Notes on a nanobody interface with an LGFP repeat-containing protein

The target is an LGFP repeat-containing protein from Microbacterium, and the binder is a nanobody.

Target sequence: QYPTGPVVCGKLQDGCYQNFQGGAISWTESTGAWETHGVIRTYWRAQDFERGEMGYPTGAVKQMSDAAEQSFQGGTARWDAQTDSVSLIR

Starting nanobody, with both chains numbered sequentially as shown: QVQLQESGGGLVQAGGSLRLSCAASGNTVSNIEMGWYRQAPGKEREFVAAITRGGTTFYADSVKGRFTISRDNAKNTVYLQMNSLKPEDTAVYYCASDYEAYWGQGTQVTVSS

In silico complex, binder last:
Amino acid sequence: QYPTGPVVCGKLQDGCYQNFQGGAISWTESTGAWETHGVIRTYWRAQDFERGEMGYPTGAVKQMSDAAEQSFQGGTARWDAQTDSVSLIR
Amino acid sequence: QVQLQESGGGLVQAGGSLRLSCAASGNTVSNIEMGWYRQAPGKEREFVAAITRGGTTFYADSVKGRFTISRDNAKNTVYLQMNSLKPEDTAVYYCASDYEAYWGQGTQVTVSS
């Protein structure tokens, strides 16, 4: 994937992000760098990104046959393929 | 590069409806991830609605049941149907795409009582 914008820093927790064609990478010193994309990233956007209760991503997407999960500081976002919905599991 | 152009804003009485459009150009991506945001005077820009590439929609609690986001992939255009408008919905409405790498110029929505 190619970047679509510059590195932007100065976010909460001294965080940074950079956008790419298929998603974005977000990082802080404490969380490390993690990619977000698709429905989980759009859910995170809806929760006001790092400013909301989820905070920053803390792990990679875990793909399953009927679900996907990704950990965040504030919990795990879970996409359920059957309902096509995302929820936050604490 | 992607350019976004909002349209459809205006003055409307409370209880009325408006339909905003956001046309994307300069990038030939047929399925785009889009979000709508708004900013009232003296307030921070806030999330309104989003639609994923696969068509999944998300809404801020303040607009659920009143606003509907939709997409026409053939036109690279996303719409925001705003019903049951309230004075509190008065703001400049912005669209954003490609994970907020690109923003439109904004369109003013004014809801009078």

The structures in these notes, and every gain, loss or neutral effect reported, are computational estimates rather than measurements.

The first variant carries one substitution in CDR3 of the starting design, Glu100→Gln. It is expected to hurt, so the starting design remains the working design. There, the binder's Glu100 forms a salt bridge with the target's Arg45 and sits against the target's Phe49. With Gln100, no reliable placement is predicted. Glutamine is similar in size to glutamate but has no charge, so it cannot keep the salt bridge, which may matter in this context.

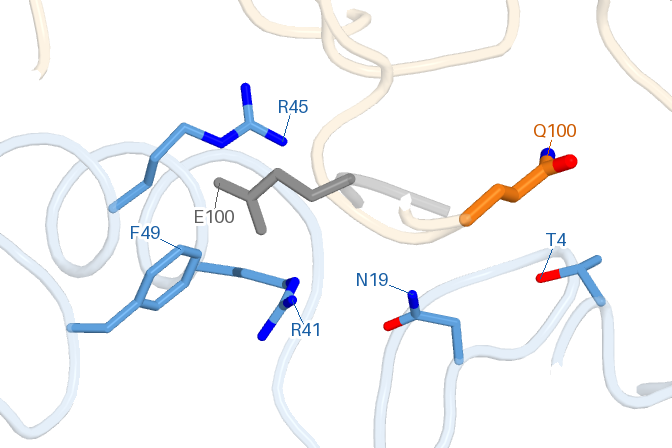
Close-up of Glu100→Gln laid onto the earlier design's pose, with the old side chain in gray, the new one in orange, and the target's Thr4, Asn19, Arg41, Arg45 and Phe49 in blue. In every panel, a dashed line is a polar contact in that particular model; the discussion ignores those that don't recur across predictions.

The next variant changes a CDR2 position, Gly54→Lys. This substitution is expected to help, and it is carried forward into the working design. Gly54 has no lasting contact with the target, whereas Lys54 sits against the target's Asp84. The pose also shifts: the binder's Thr52 gains a hydrogen bond to Asp84 and Thr56 gains one to that residue's backbone, while Thr52 leaves the target's Thr42 and Thr56 leaves its Val39. Opposite charges on Lys54 and Asp84 probably favor this arrangement.

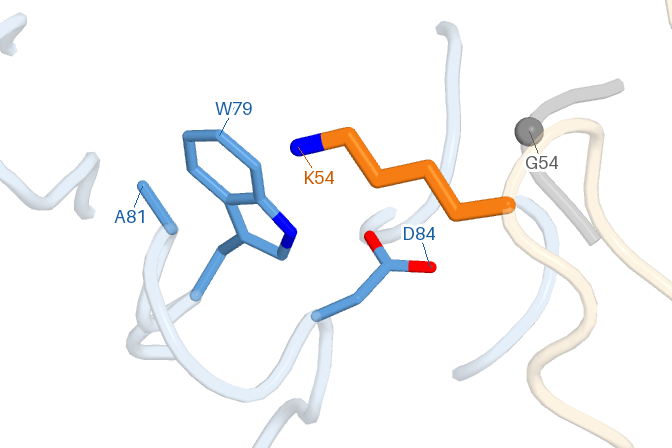
Close-up of Gly54→Lys with the target's Trp79, Ala81 and Asp84.

Two CDR2 substitutions now come together, Thr52→Tyr and Lys54→Arg. The pair is expected to hurt badly, and the working design stands. Before the change, the binder's Thr52 touches the target's Val39 and hydrogen-bonds to Asp84, which Lys54 also contacts. Afterward neither new side chain has a dependable predicted position. Arginine keeps the positive charge of lysine, but tyrosine is much bulkier than threonine and may be hard to accommodate. The pair does not show which change does the harm.

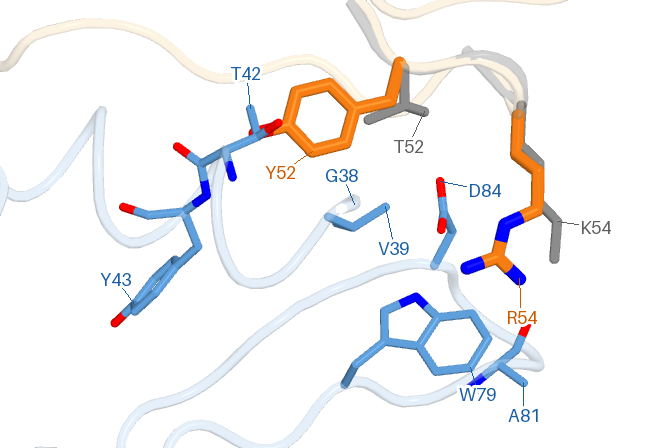
Close-up of Thr52→Tyr and Lys54→Arg laid onto the earlier design's pose, with the target's Gly38, Val39, Thr42, Tyr43, Trp79, Ala81 and Asp84.

The same CDR2 position is changed alone in Thr52→Leu. A large loss is expected, and the substitution is not kept. Thr52 offers the target both a contact with Val39 and a hydrogen bond to Asp84. Leucine can offer only the first kind of interaction, because its side chain is entirely nonpolar. That missing polarity is a likely part of the problem, although the model gives no trustworthy pose in which to check it.

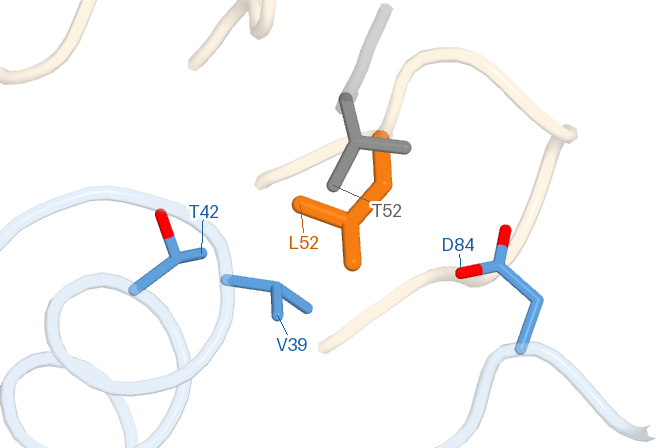
Close-up of Thr52→Leu with the target's Val39, Thr42 and Asp84.

Another variant joins Thr56→Val in CDR2 with Tyr99→Met in CDR3. Together they are expected to make little difference, and the working design is left as it is. The binder's Thr56 gives up its hydrogen bonds to the side chain and backbone of the target's Asp84, though Val56 still touches that residue. Tyr99 sits against the target's Gly38; Met99 moves to Gly23 and Arg41 instead. Valine is close to threonine in size, which may soften the loss of polarity, but the effects of the two changes cannot be separated.

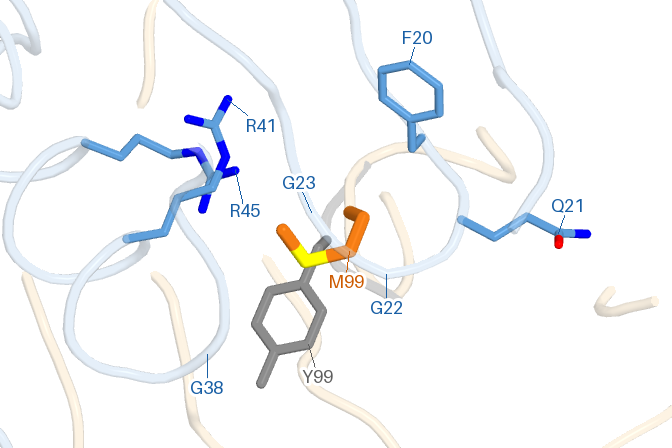
Close-up of Tyr99→Met with the target's Phe20, Gln21, Gly22, Gly23, Gly38, Arg41 and Arg45.

Next, Glu33→Asn in CDR1 is paired with Thr56→Lys in CDR2. The combination is expected to hurt, and neither substitution is retained. In the working design, the binder's Glu33 forms a salt bridge with the target's Arg45. Uncharged Asn33 cannot, and it has only a loose brush with the target's Asp48. Lys56 finds no lasting partner, so the contacts of Thr56 with Asp84 disappear. The whole pose is different, and the blame cannot be divided between the two positions.

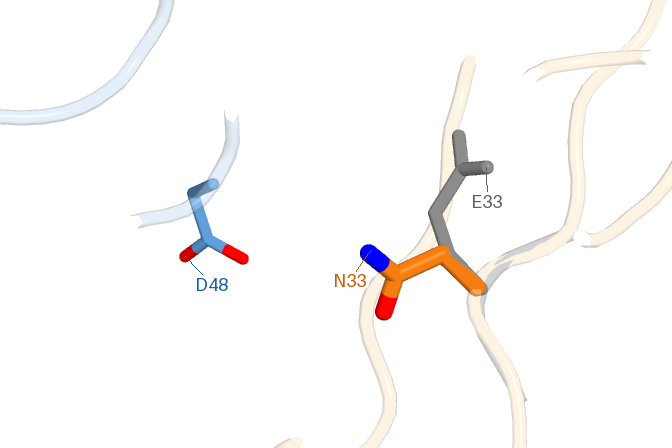
Close-up of Glu33→Asn, with the old binder laid onto the new pose and the target's Asp48 shown.

Position 52 in CDR2 is tested again, this time as Thr52→Arg alone. The substitution is expected to do serious harm, and threonine stays. The existing contacts are again those of the binder's Thr52 with the target's Val39 and Asp84, and Arg52 yields no pose that can be trusted. A positive charge near Asp84 might seem attractive, so charge alone does not explain the result. Arginine's much greater size is a more plausible reason.

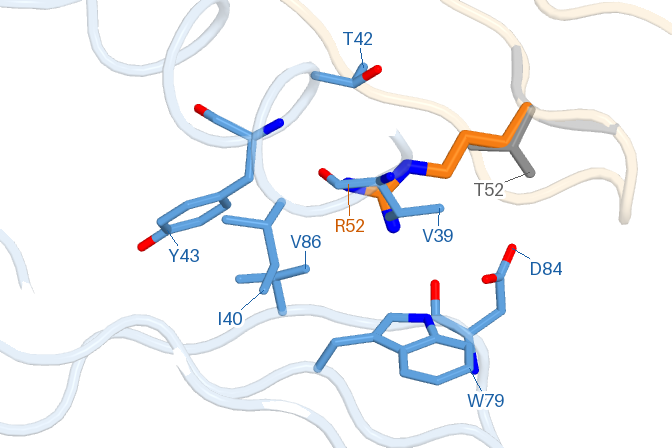
Close-up of Thr52→Arg laid onto the earlier design's pose, with the target's Val39, Ile40, Thr42, Tyr43, Trp79, Asp84 and Val86.

That substitution returns with a neighbor in CDR2: Thr52→Arg plus Lys54→Glu. The pair is still expected to hurt, and the working design does not change. Arg52 now forms a salt bridge with the target's Asp48, but in a different pose, away from the contacts Thr52 makes with Val39 and Asp84. Glu54 has no steady contact. Its negative charge is poorly matched to Asp84, which may contribute, though the pair cannot assign the loss to one member.

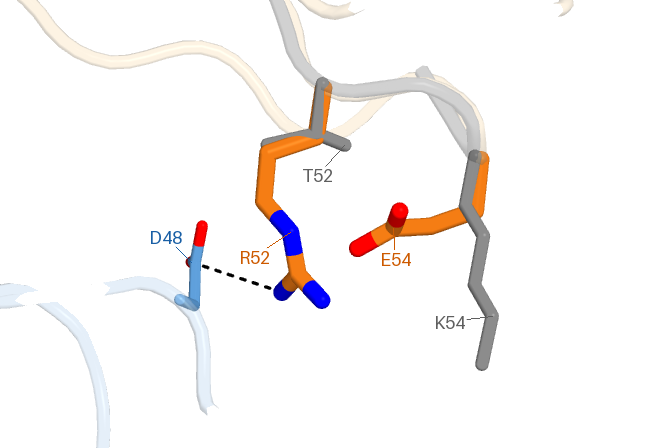
Close-up of Thr52→Arg and Lys54→Glu, with the old binder laid onto the new pose and the target's Asp48 shown.

In CDR3, Tyr99→Phe and Ala101→Arg are made together. This pair is expected to help, and both substitutions enter the working design. Directly, little changes: Phe99 still sits against the target's Gly38, and Arg101 only grazes Gln21 where Ala101 grazed Thr4. In CDR2, the binder's Thr52 now also touches Asp84, the backbone of Lys54 hydrogen-bonds to Asp84, and Thr56 trades its hydrogen bonds to Asp84 for one to the backbone of Thr83. Phe58 loses its contact with Ala46. These contacts do not clearly explain the gain, nor which substitution brings it.

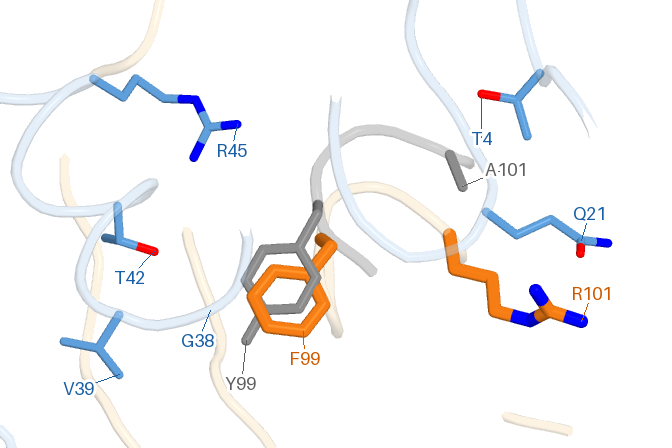
Close-up of Tyr99→Phe and Ala101→Arg with the target's Thr4, Gln21, Gly38, Val39, Thr42 and Arg45.

On this new background, Thr52→Leu in CDR2 is tried again by itself. It is expected to hurt, so threonine remains. This time there is a pose to read. Leu52 keeps the contacts with the target's Val39 and Asp84 but loses the hydrogen bond to Asp84, as expected for a nonpolar side chain. Elsewhere, the binder's Glu33 loses its contact and hydrogen bond with the target's Thr42. Thr56 gains a hydrogen bond to the backbone of Asp84 but no longer sits against that residue.

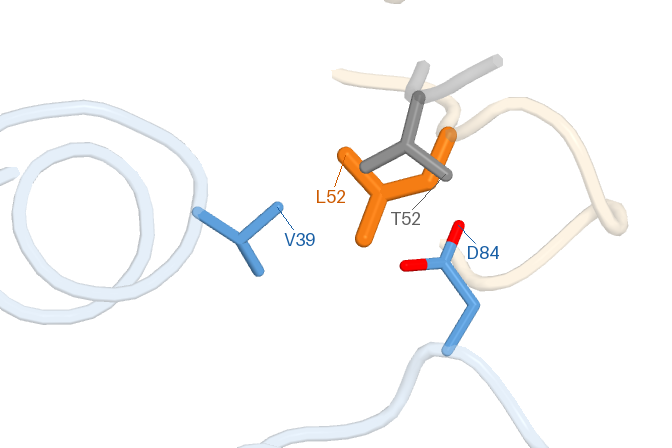
Close-up of Thr52→Leu with the target's Val39 and Asp84.

A single CDR2 substitution follows, Thr56→Gln. A severe loss is expected, and the working design is unchanged. The binder's Thr56 hydrogen-bonds to the backbone of the target's Thr83 and sits against Asp84. Gln56 is left without a convincing predicted position. Glutamine is also polar, so polarity by itself is evidently not enough; its longer side chain may be what this site tolerates poorly.

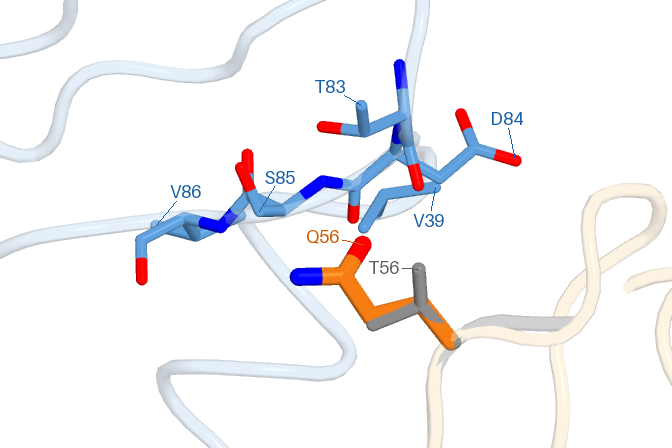
Close-up of Thr56→Gln laid onto the earlier design's pose, with the target's Val39, Thr83, Asp84, Ser85 and Val86.

Also in CDR2, the next variant has Phe58→Tyr. The change is expected to help, and Tyr58 joins the working design. Phe58 sits against the target's Val39, Thr42 and Tyr43, and Tyr58 keeps all of those contacts. It adds hydrogen bonds from its side chain to the backbone of the target's Asp84 and Val86. The likely reason is simple: tyrosine retains the aromatic ring and adds a polar hydroxyl group.

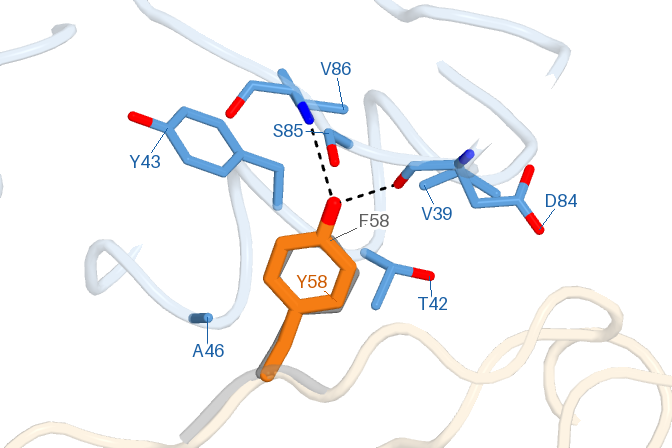
Close-up of Phe58→Tyr with the target's Val39, Thr42, Tyr43, Ala46, Asp84, Ser85 and Val86.

Two familiar substitutions are now combined, Thr52→Leu in CDR2 and Glu100→Gln in CDR3. The double change is expected to hurt, and it is set aside. Leu52 again keeps its contacts with the target's Val39 and Asp84 without the hydrogen bond, while Gln100 replaces the salt bridge to Arg45 with a hydrogen bond. Lys54 gains a hydrogen bond to the backbone of the target's Gln82, but the binder's Glu33 loses its contacts with Thr42. The lost polarity at position 52 may contribute, though this pair cannot isolate it.

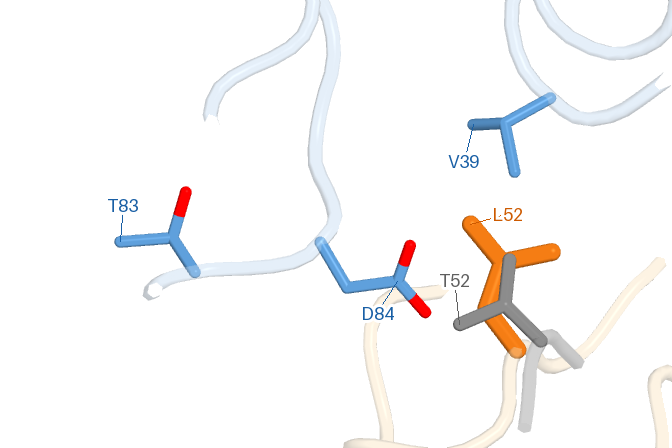
Close-up of Thr52→Leu with the target's Val39, Thr83 and Asp84.

Position 99 in CDR3 changes once more, with Phe99→Ile. This is expected to hurt a great deal, and phenylalanine is kept. Phe99 sits against the target's Gly38, whereas Ile99 has only fleeting contact with Gln21 and Arg41. The pose shifts, and in CDR2 the binder loses the contact of Thr52 with Asp84 and the backbone hydrogen bond from Lys54 to that residue. Isoleucine is nonpolar too, but it is smaller and lacks an aromatic ring, which may be why it does not hold the same place.

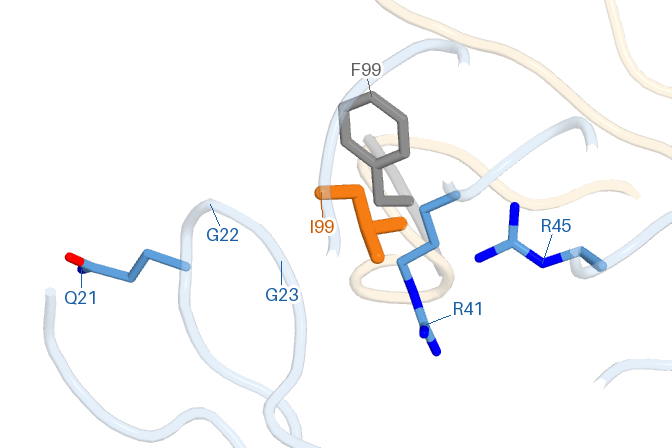
Close-up of Phe99→Ile, with the old binder laid onto the new pose and the target's Gln21, Gly22, Gly23, Arg41 and Arg45 shown.

Glu100→Gln in CDR3 now appears alone on the current background. It is expected neither to help nor to hurt appreciably, so the working design keeps glutamate. The salt bridge between the binder's Glu100 and the target's Arg45 becomes a hydrogen bond from Gln100 to the same residue. A polar side chain that still reaches Arg45 may be sufficient here, unlike in the starting design, where the same substitution has no reliable pose.

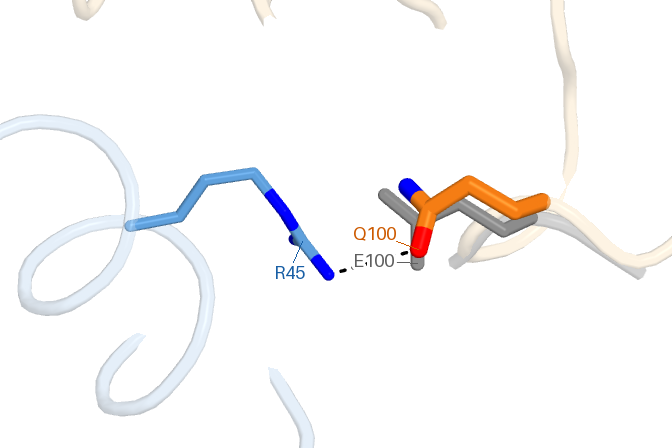
Close-up of Glu100→Gln with the target's Arg45.

Thr52→Leu in CDR2 is likewise examined alone on this background. The expected effect is harmful, and Thr52 stays in place. Leu52 still touches the target's Val39 and Asp84, but the hydrogen bond to Asp84 is gone. New hydrogen bonds form, from the backbone of the binder's Arg53 to Asp84 and from Thr56 to the backbone of Asp84, yet Glu33 loses its contacts with Thr42. The new bonds apparently do not compensate for what a nonpolar residue gives up.

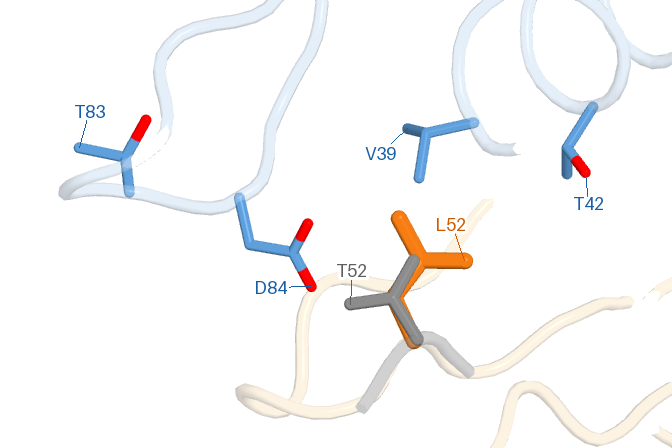
Close-up of Thr52→Leu with the target's Val39, Thr42, Thr83 and Asp84.

One more pair links CDR2 and CDR3: Lys54→Arg and Phe99→His. Together they are expected to hurt severely, and the working design is retained. The binder's Lys54 sits against the target's Thr83 and Asp84 and gives Asp84 a backbone hydrogen bond, while Phe99 rests against Gly38. No dependable pose is predicted for the pair. Arginine preserves the positive charge, and histidine is aromatic but more polar than phenylalanine. That polarity may be unwelcome, but the data do not separate the two changes.

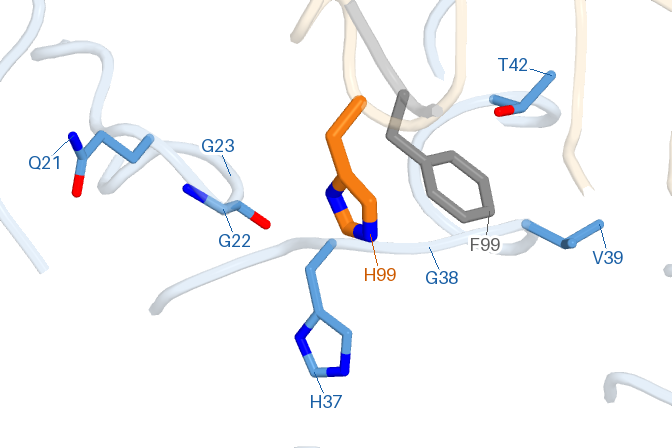
Close-up of Lys54→Arg and Phe99→His laid onto the earlier design's pose, with the target's Gln21, Gly22, Gly23, His37, Gly38, Val39 and Thr42.

The overall best is therefore the design with Lys54, Tyr58, Phe99 and Arg101, predicted to be far better than the starting nanobody. Whether it binds in reality is unknown.

Best design: QVQLQESGGGLVQAGGSLRLSCAASGNTVSNIEMGWYRQAPGKEREFVAAITRKGTTYYADSVKGRFTISRDNAKNTVYLQMNSLKPEDTAVYYCASDFERYWGQGTQVTVSS

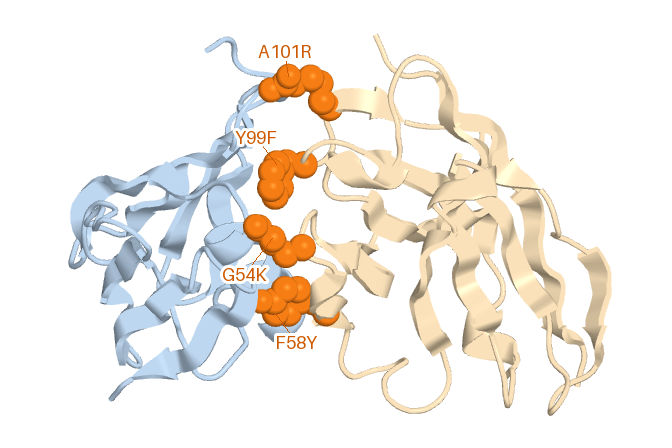
The whole final complex, with the target in pale blue, the binder in pale orange, and the side chains that differ from the start as orange spheres.

What does this target want from a binder? The predictions favor a CDR2 that matches both the nonpolar and the polar features around the target's Val39 and Asp84. Position 52 should stay a small, polar threonine: leucine alone is expected to hurt on every background tried, arginine alone does too, and tyrosine fails in a pair. Position 54 favors lysine over glycine; arginine and glutamate appear only in losing pairs, so their own effects remain uncertain. Position 56 seems to need a compact side chain. Glutamine is expected to hurt badly, lysine does poorly in a pair, and valine is tolerated alongside another change, so the threonine's hydrogen bonds may not be essential. Position 58 favors an aromatic ring with a hydroxyl group, as in tyrosine.

In CDR3, position 99 favors phenylalanine near the target's Gly38. Isoleucine is a poor replacement, histidine is doubtful because it was tested in a pair, and the benefit of phenylalanine over tyrosine cannot be separated from that of Arg101. Position 100 should carry a side chain able to engage the target's Arg45: glutamate is the safer choice, with glutamine acceptable only on the improved background. In CDR1, Glu33 contacts the target's Thr42 in the final model and is worth keeping, though its only replacement, asparagine, came with another change. The framework residues Tyr37 and Phe47 also sit against Arg45, but neither was varied. Above all, the predictions advise against trading the small polar residue at position 52 for a bulky or nonpolar one, and against lengthening the side chain at position 56.